# Binder design against a Clostridium nucleotide pyrophosphohydrolase

The target is pyrimidine (deoxy)nucleoside triphosphate pyrophosphohydrolase from Clostridium.

Target sequence: MEEKDIVFKTNQSCFIYRVAAIIIKDNRLLMAKHEDYPCYYTVGGKVRINETSEEAVVREAYEETGIEFEIDRLSFIQERFFEIAGEHHHEIVFYFLMKENTNIDLHCRNFTDQGSKESLHWLPIESLNKTYIIPEFFKTKLLGSIVGIEHIVTKE

Starting minibinder: DEEEERKEVAEKIIKMKEYLKELEKRKKEAKKNGEDTDADDREILRVQLEIFRLMKEIRKLDRRMRNN

A model of the two together, with the target as the first chain:
């Protein structure tokens, strides 16, 4: 039986458990972008029932890049709170720093799903503050060394 | 049932796109009135991202249904 995404819904609220991969090479961060919209966003997705967050992030990164990344460490845990159309959204996101893969030959554009309008881009970390990205905390938190696990609460 | 799941996701995409149009209209009115649009801009980005994620779910479901 295929496992379900970890999503809880009430009449007024939605809870989602997500993971994201932080993939860095040559001081550039790998981000996804859909051609119709201006923002860059993380490689990642929903955690499934009976799946560890580490299994989820490796699976999602493979689905989007075709590369089997190794995890360096858990770097951030974000609680996100926001509203869409009067519905309260509550997300927990685990951000994993992935080990640098020196044999990565990802060019500026890779499509993640067969012929989709989504592509992958290497963004200079020093320029993130000038870029529309989600999550916004990457703009400052990735400028230095990532040490330990940082808990971040974002109320949008 | 995968077909029913696909229908629910597609309906949510439609609702989110309609809401996106309302947000863009609200932002345009705020601009006309000289009001700050920062909150509207952030909400628009959130809605856009959610639409993309739902569209990706549709593609995953379509792939699985073709492989039956």
């Amino acid at each position: 039986m295929e496992e379900k995404d970890i999503v809880f819904k009430t009449n007024q609220s939605c809870f989602i458990y997500r993971v994201a991969a932080i993939i860095i090479k040559d001081n550039r961060l790998l981000m996804a972008k859909h051609e119709d919209y201006p923002c860059y966003y993380t490689v990642g997705g929903k955690v499934r029932i009976n799946e560890t967050s580490e299994e989820a992030v490796v699976r999602e990164a493979y689905e989007e890049t075709g590369i089997e990344f190794e995890i360096d460490r858990l770097s951030f845990i974000q609680e996100r709170f926001f509203e869409i159309a009067g519905e309260h959204h509550h997300e927990i996101v685990f951000y994993f720093l992935m080990k640098e893969n020196t044999n990565i030959d990802l060019h500026c554009r890779n499509f993640t799903d067969q012929g989709s309008k989504e592509s992958l881009h290497w963004l200079p970390i020093e320029s993130l503050n000038k870029t529309y990205i989600i999550p916004e905390f990457f703009k400052t938190k990735l400028l230095g060394s990532i040490v330990g696990i940082e808990h971040i609460v974002t109320k949008e | 049932d995968e077909e029913e799941e696909r229908k629910e996701v597609a309906e949510k995409i439609i609702k989110m796109k309609e809401y996106l149009k309302e947000l863009e209209k609200r932002k345009k009115e705020a601009k006309k009135n000289g009001e700050d649009t920062d909150a509207d801009d952030r909400e628009i980005l959130r809605v856009q991202l959610e639409i993309f994620r739902l569209m990706k779910e549709i593609r995953k479901l379509d792939r699985r249904m073709r492989n039956n």

All structures and binding effects here are predictions drawn from computer models of the interface, not measurements.

## 1. M55L

Binder M55, in the second helix, has no persistent contact with the target. Leucine is predicted to leave binding about the same, so the starting design remains the running best. L55 finds no steady partner either.

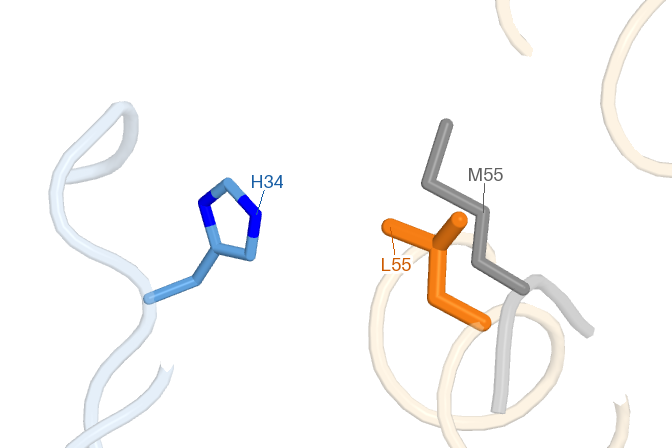
M55L near target H34, with the old side chain gray, the new one orange and target residues blue. Here and below, any dashes link polar atoms that lie close in one sampled model; the text counts only contacts that most of the models share.

## 2. K56V

Binder K56 forms salt bridges with target E64 and E118. Valine is predicted to diminish binding and is not kept. The mutant cannot be placed reliably, probably because a short, neutral side chain cannot pair with these carboxylates.

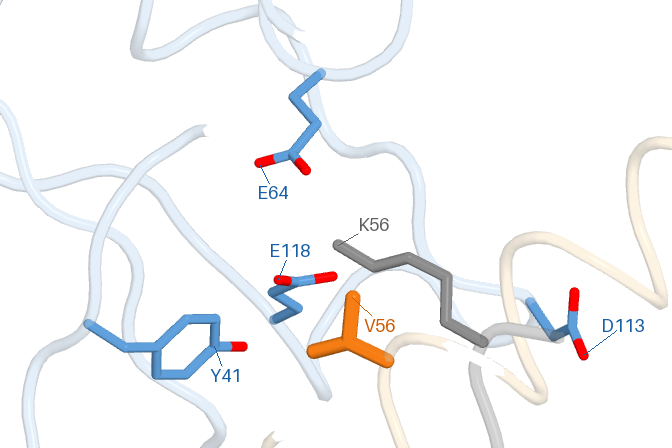
K56V with target Y41, E64, D113 and E118.

## 3. Q48Y

Binder Q48, in the second helix, rests against target Y37. Tyrosine is predicted to boost binding, and this mutant becomes the running best. Y48 covers target Y37, P38 and C39, suggesting that a broad ring suits this loop. Binder R46 and K56 also gain hydrogen bonds to the target backbone at E83 and G44, respectively.

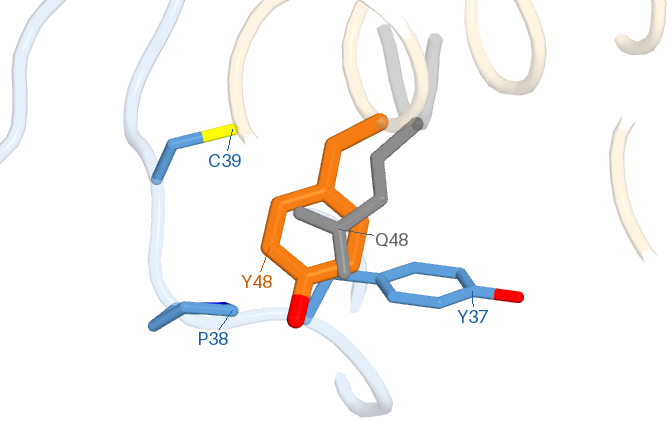
Q48Y with target Y37, P38 and C39.

## 4. R6N/F52E

Binder R6, in the first helix, grazes target Q114, while binder F52 lies against target H34, Y37, C39 and Y41. The pair is predicted to diminish binding sharply and is discarded. No dependable binding arrangement emerges. Placing a carboxylate in a largely aromatic patch is a plausible cause, but neither change is isolated.

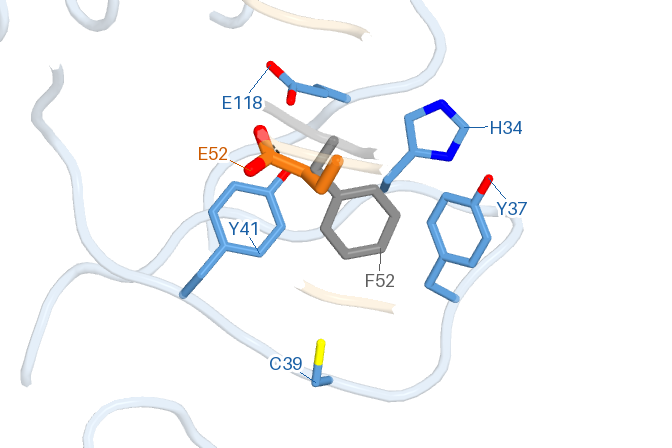
F52E with target H34, Y37, C39, Y41 and E118.

## 5. K12F

Binder K12, in the first helix, pairs with target E87 and sits near the like charge of target K9. Phenylalanine is predicted to diminish binding greatly, so lysine stays. The mutant's placement is uncertain; a nonpolar ring may be a poor fit for these charged surroundings.

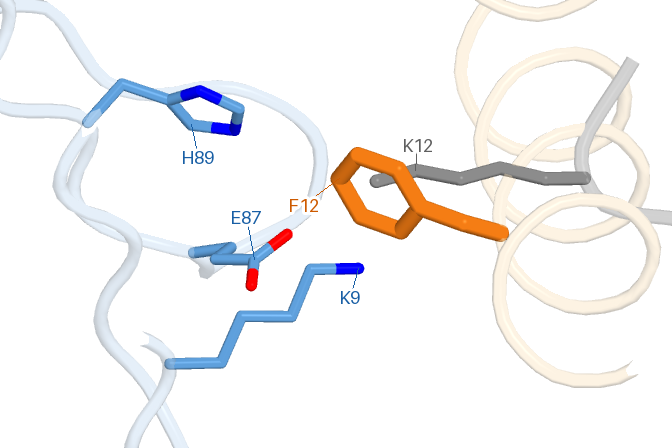
K12F with target K9, E87 and H89.

## 6. Y48I

Binder Y48 spans target Y37, P38 and C39. Isoleucine is predicted to diminish binding and is rejected. Of these, I48 reaches only Y37, as glutamine did, so the ring's breadth seems to matter more than hydrophobicity alone.

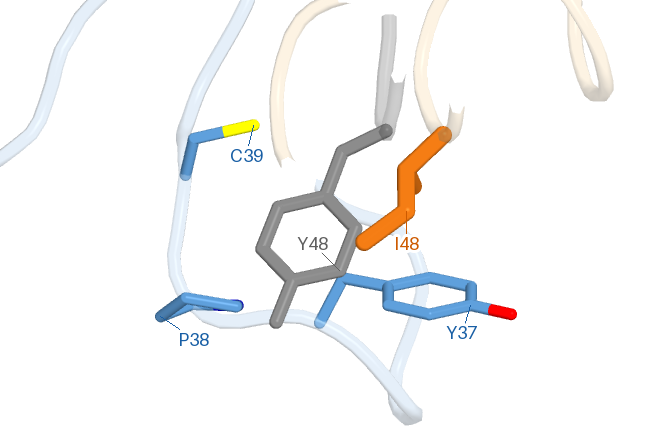
Y48I with target Y37, P38 and C39.

## 7. R46K

Binder R46 lies along target F82 and I84, hydrogen-bonds to the E83 backbone and forms a salt bridge with target E156. Predicted binding hardly moves with lysine, and arginine stays. The new side chain preserves the packing and hydrogen bond but loses E156, suggesting that this salt bridge is dispensable.

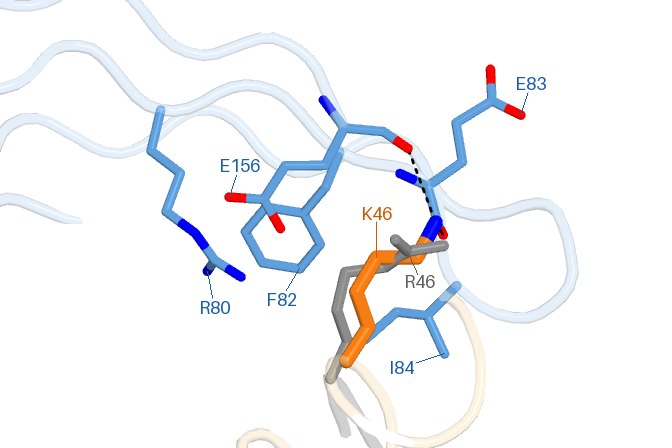
R46K with target R80, F82, E83, I84 and E156.

## 8. K56E

In the running best, binder K56 pairs with target E60 and E64 and hydrogen-bonds to the target's G44 backbone. Reversing its charge is predicted to diminish binding severely, and the change is dropped. The model finds no convincing placement. Where valine only removes an attraction, glutamate probably adds repulsion.

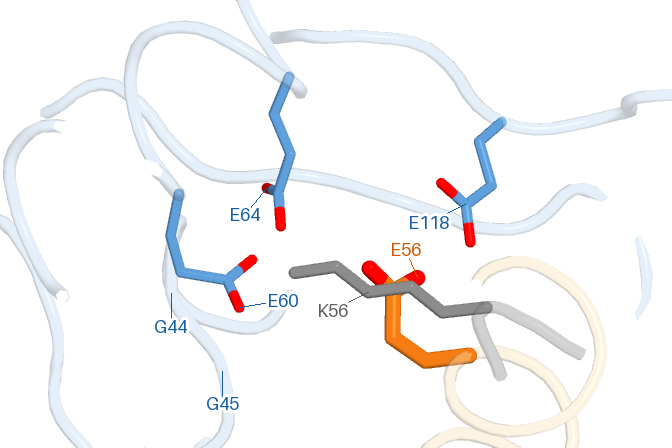
K56E with target G44, G45, E60, E64 and E118.

## 9. K17T

Binder K17, in the first helix, just brushes target Y37. Threonine is predicted to diminish binding and is not adopted. T17 has no lasting target contact. So small a loss explains little, though threonine's low helix propensity could contribute.

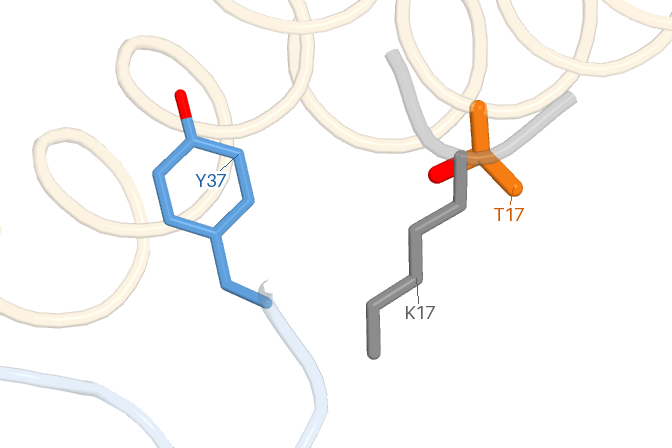
K17T near target Y37.

## 10. K60R

Binder K60 pairs with target E60 and E63, close to the positive target residues R48 and R59. Arginine is predicted to have little effect on binding, so the running best stands. R60 pairs with target D5 instead and remains near target R48, while binder E57 loses its salt bridge to target K46. The gains and losses may roughly cancel.

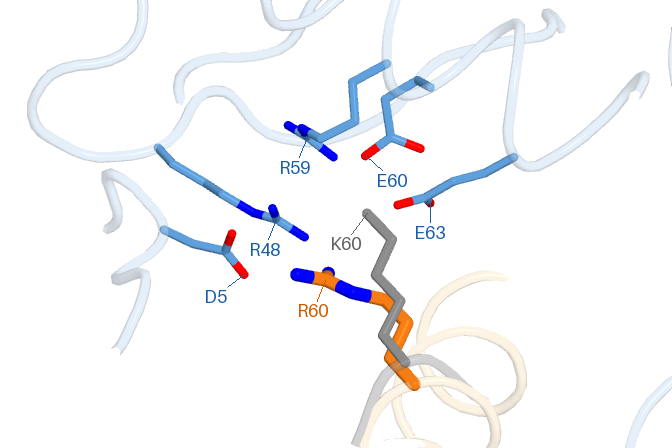
K60R with target D5, R48, R59, E60 and E63.

## 11. K17R/Y19N

Binder K17 skims target Y37, and binder Y19, also in the first helix, leans on target I84 and A85. Together the changes are predicted to diminish binding, and neither is kept. R17 has no steady partner, and N19 retains only A85. Either change could be responsible, since replacing K17 alone is also unfavorable.

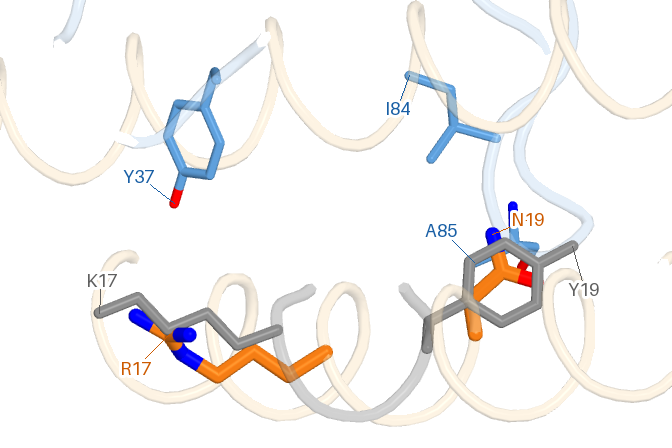
K17R/Y19N with target Y37, I84 and A85.

## 12. L45R

Binder L45, in the second helix, contacts target C39 and Y132. Arginine is predicted to boost binding and joins Q48Y in the running best. R45 lies against target Y37, Y132 and I134 and forms a salt bridge with target E136. Its long stem probably supplies leucine-like packing while delivering a charge to the carboxylate.

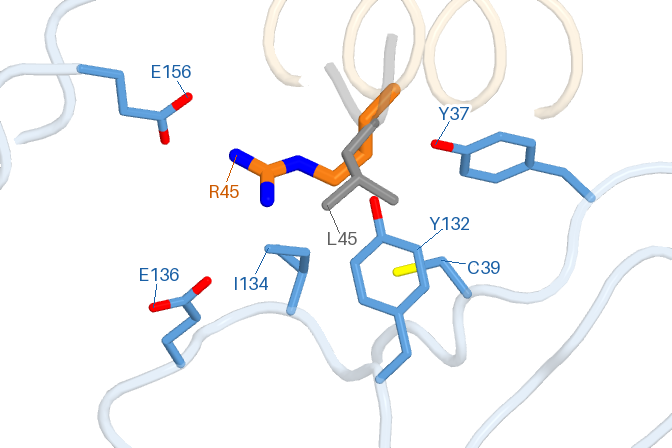
L45R with target Y37, C39, Y132, I134, E136 and E156.

## 13. V47A

Binder V47 makes glancing contact with target I84. Trimming it to alanine is predicted to diminish binding, so valine stays. A47 still grazes I84, but the binder shifts: its R46 leaves target I84, and its E43 loses a hydrogen bond to the target's A85 backbone. Valine's bulk may help seat the helix.

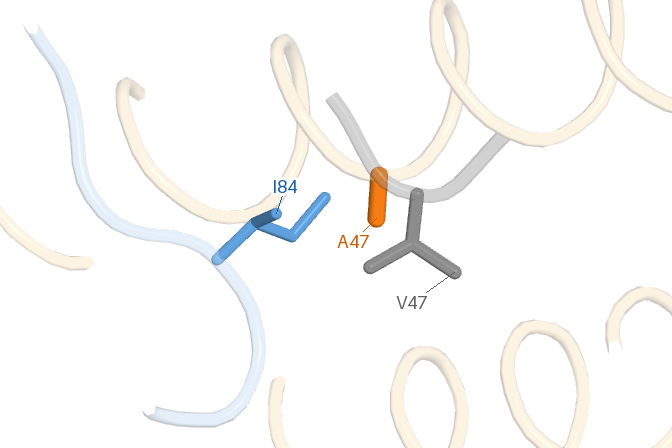
V47A beside target I84.

## 14. K12F

This change is now made on the design carrying R45, where binder K12 is near target K9 but has no salt bridge. Again it is predicted to diminish binding greatly and is rejected. F12 only brushes target E87, and binder R45 loses target I134. A broken salt bridge at position 12 therefore cannot be the whole explanation.

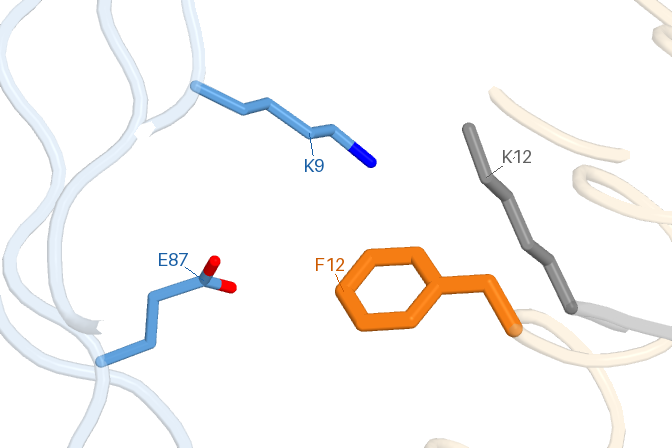
K12F with target K9 and E87.

## 15. Y19E/R53H

Binder Y19 touches target A85. Binder R53 pairs with target E91 and lies against target R18, with the like charge of target R80 also nearby. The combination is predicted to diminish binding steeply and is set aside. No trustworthy placement results. Histidine, shorter and mostly neutral, may fail to engage E91, though this mutant cannot separate the changes.

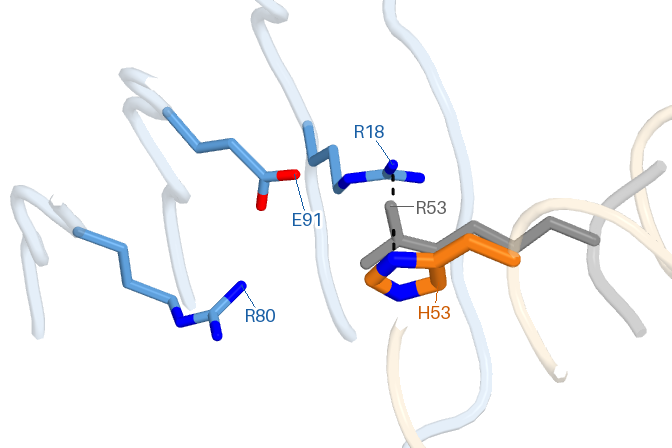
R53H with target R18, R80 and E91.

## 16. E2Y

Binder E2, at the start of the first helix, makes no regular target contact. Tyrosine is predicted to diminish binding and is not carried forward. Y2 also stays clear of the target. Packing rearranges along the second helix, but the contacts do not explain why.

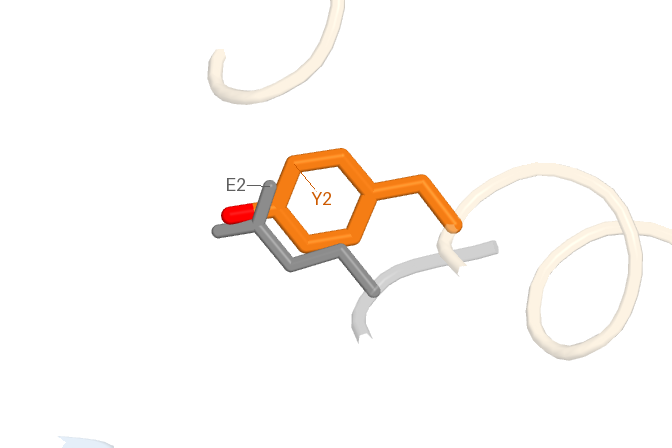
E2Y, with no target residue close enough to be drawn.

## 17. K56R

Binder K56 now forms a salt bridge with target E64. With arginine, predicted binding is essentially unchanged, and lysine is retained. R56 pairs with target E64 and E118 and hydrogen-bonds to the G44 backbone. Alongside valine and glutamate, this suggests that a long, positive side chain is what counts, with extra contacts adding little.

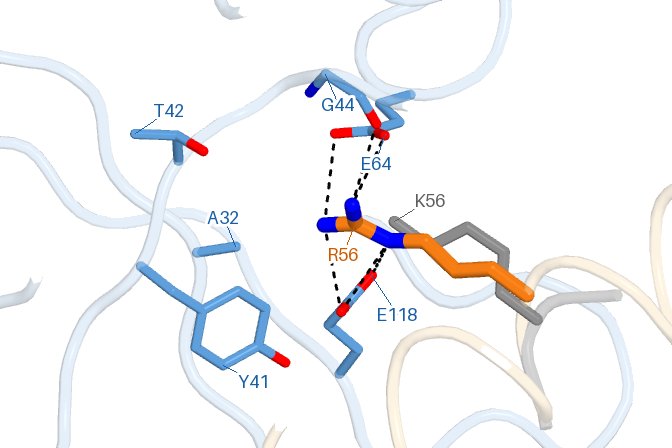
K56R with target A32, Y41, T42, G44, E64 and E118.

## 18. L49F/M55E

Binder L49 nestles against target Y41 and I134, while binder M55 lightly touches target H34. This mutant is predicted to diminish binding substantially and is discarded. F49 adds contact with target C39 and E55 hydrogen-bonds to target Y37, but binder E43 loses its bond to the target backbone. Crowding by the ring or an ill-placed negative charge could outweigh the gains.

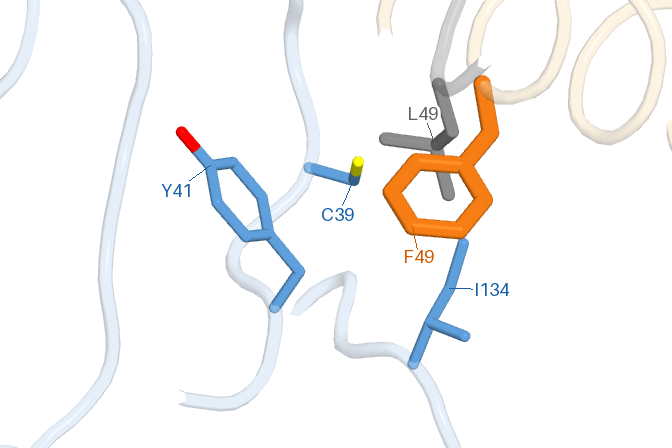
L49F with target C39, Y41 and I134.

## 19. Y19E/F52I

Binder Y19 rests on target A85, and binder F52 contacts target H34, D36, Y37 and Y41. The pair is predicted to boost binding and enters the running best. E19 only skims A85, while I52 gives up D36 but keeps the aromatic partners. Binder K12 also regains its salt bridge with target E87. A compact hydrophobic side chain may suffice at 52, although neither change can claim the credit alone. Acceptance of Y19E here points to R53H as the likelier liability in mutant 15.

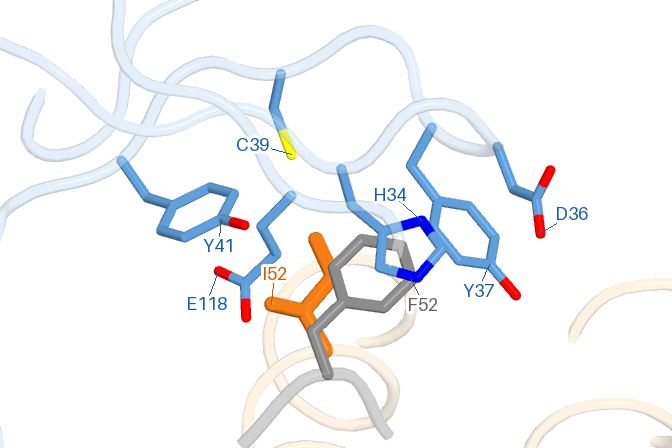
F52I with target H34, D36, Y37, C39, Y41 and E118.

## What the target wants from a binder

The best design overall carries Y19E/L45R/Q48Y/F52I. It is predicted to bind far better than the starting design, with a confidently modelled interface.

Final sequence: DEEEERKEVAEKIIKMKEELKELEKRKKEAKKNGEDTDADDREIRRVYLEIIRLMKEIRKLDRRMRNN

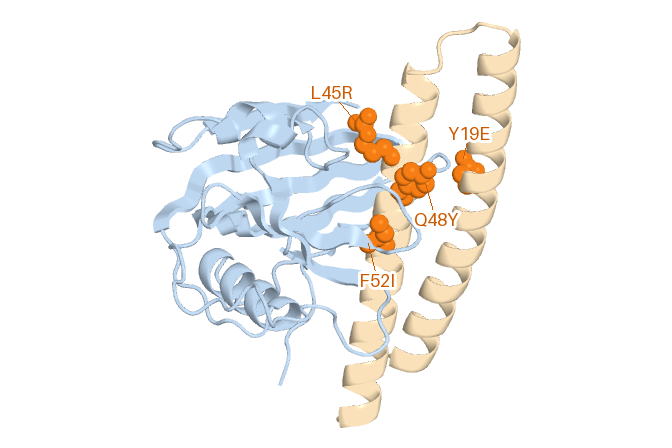
The final complex, with the target pale blue, the binder pale orange and side chains that differ from the start as orange spheres.

The binder's second helix carries most of the interface. The predictions favor a broad aromatic ring at binder position 48, over target Y37–C39, and arginine at 45, along target Y132 and I134 toward E136. Beside these, the preferred design has hydrophobic L49 against target Y41 and I134, and I52 against target H34, Y37 and Y41. Binder M16 and R46 rest on target I84, with V47 favored over alanine nearby.

Positive charge is favored at binder position 56, facing target E64. Lysine and arginine serve about equally there, as they do at 46 and 60. Binder R53, paired with target E91, appears worth keeping, as do K12 and K17 in the first helix.

The predictions argue against valine or glutamate at 56, isoleucine at 48, phenylalanine at 12 and tyrosine at 2. F52E, R53H, L49F and M55E are also suspect, although each is tested only alongside another change.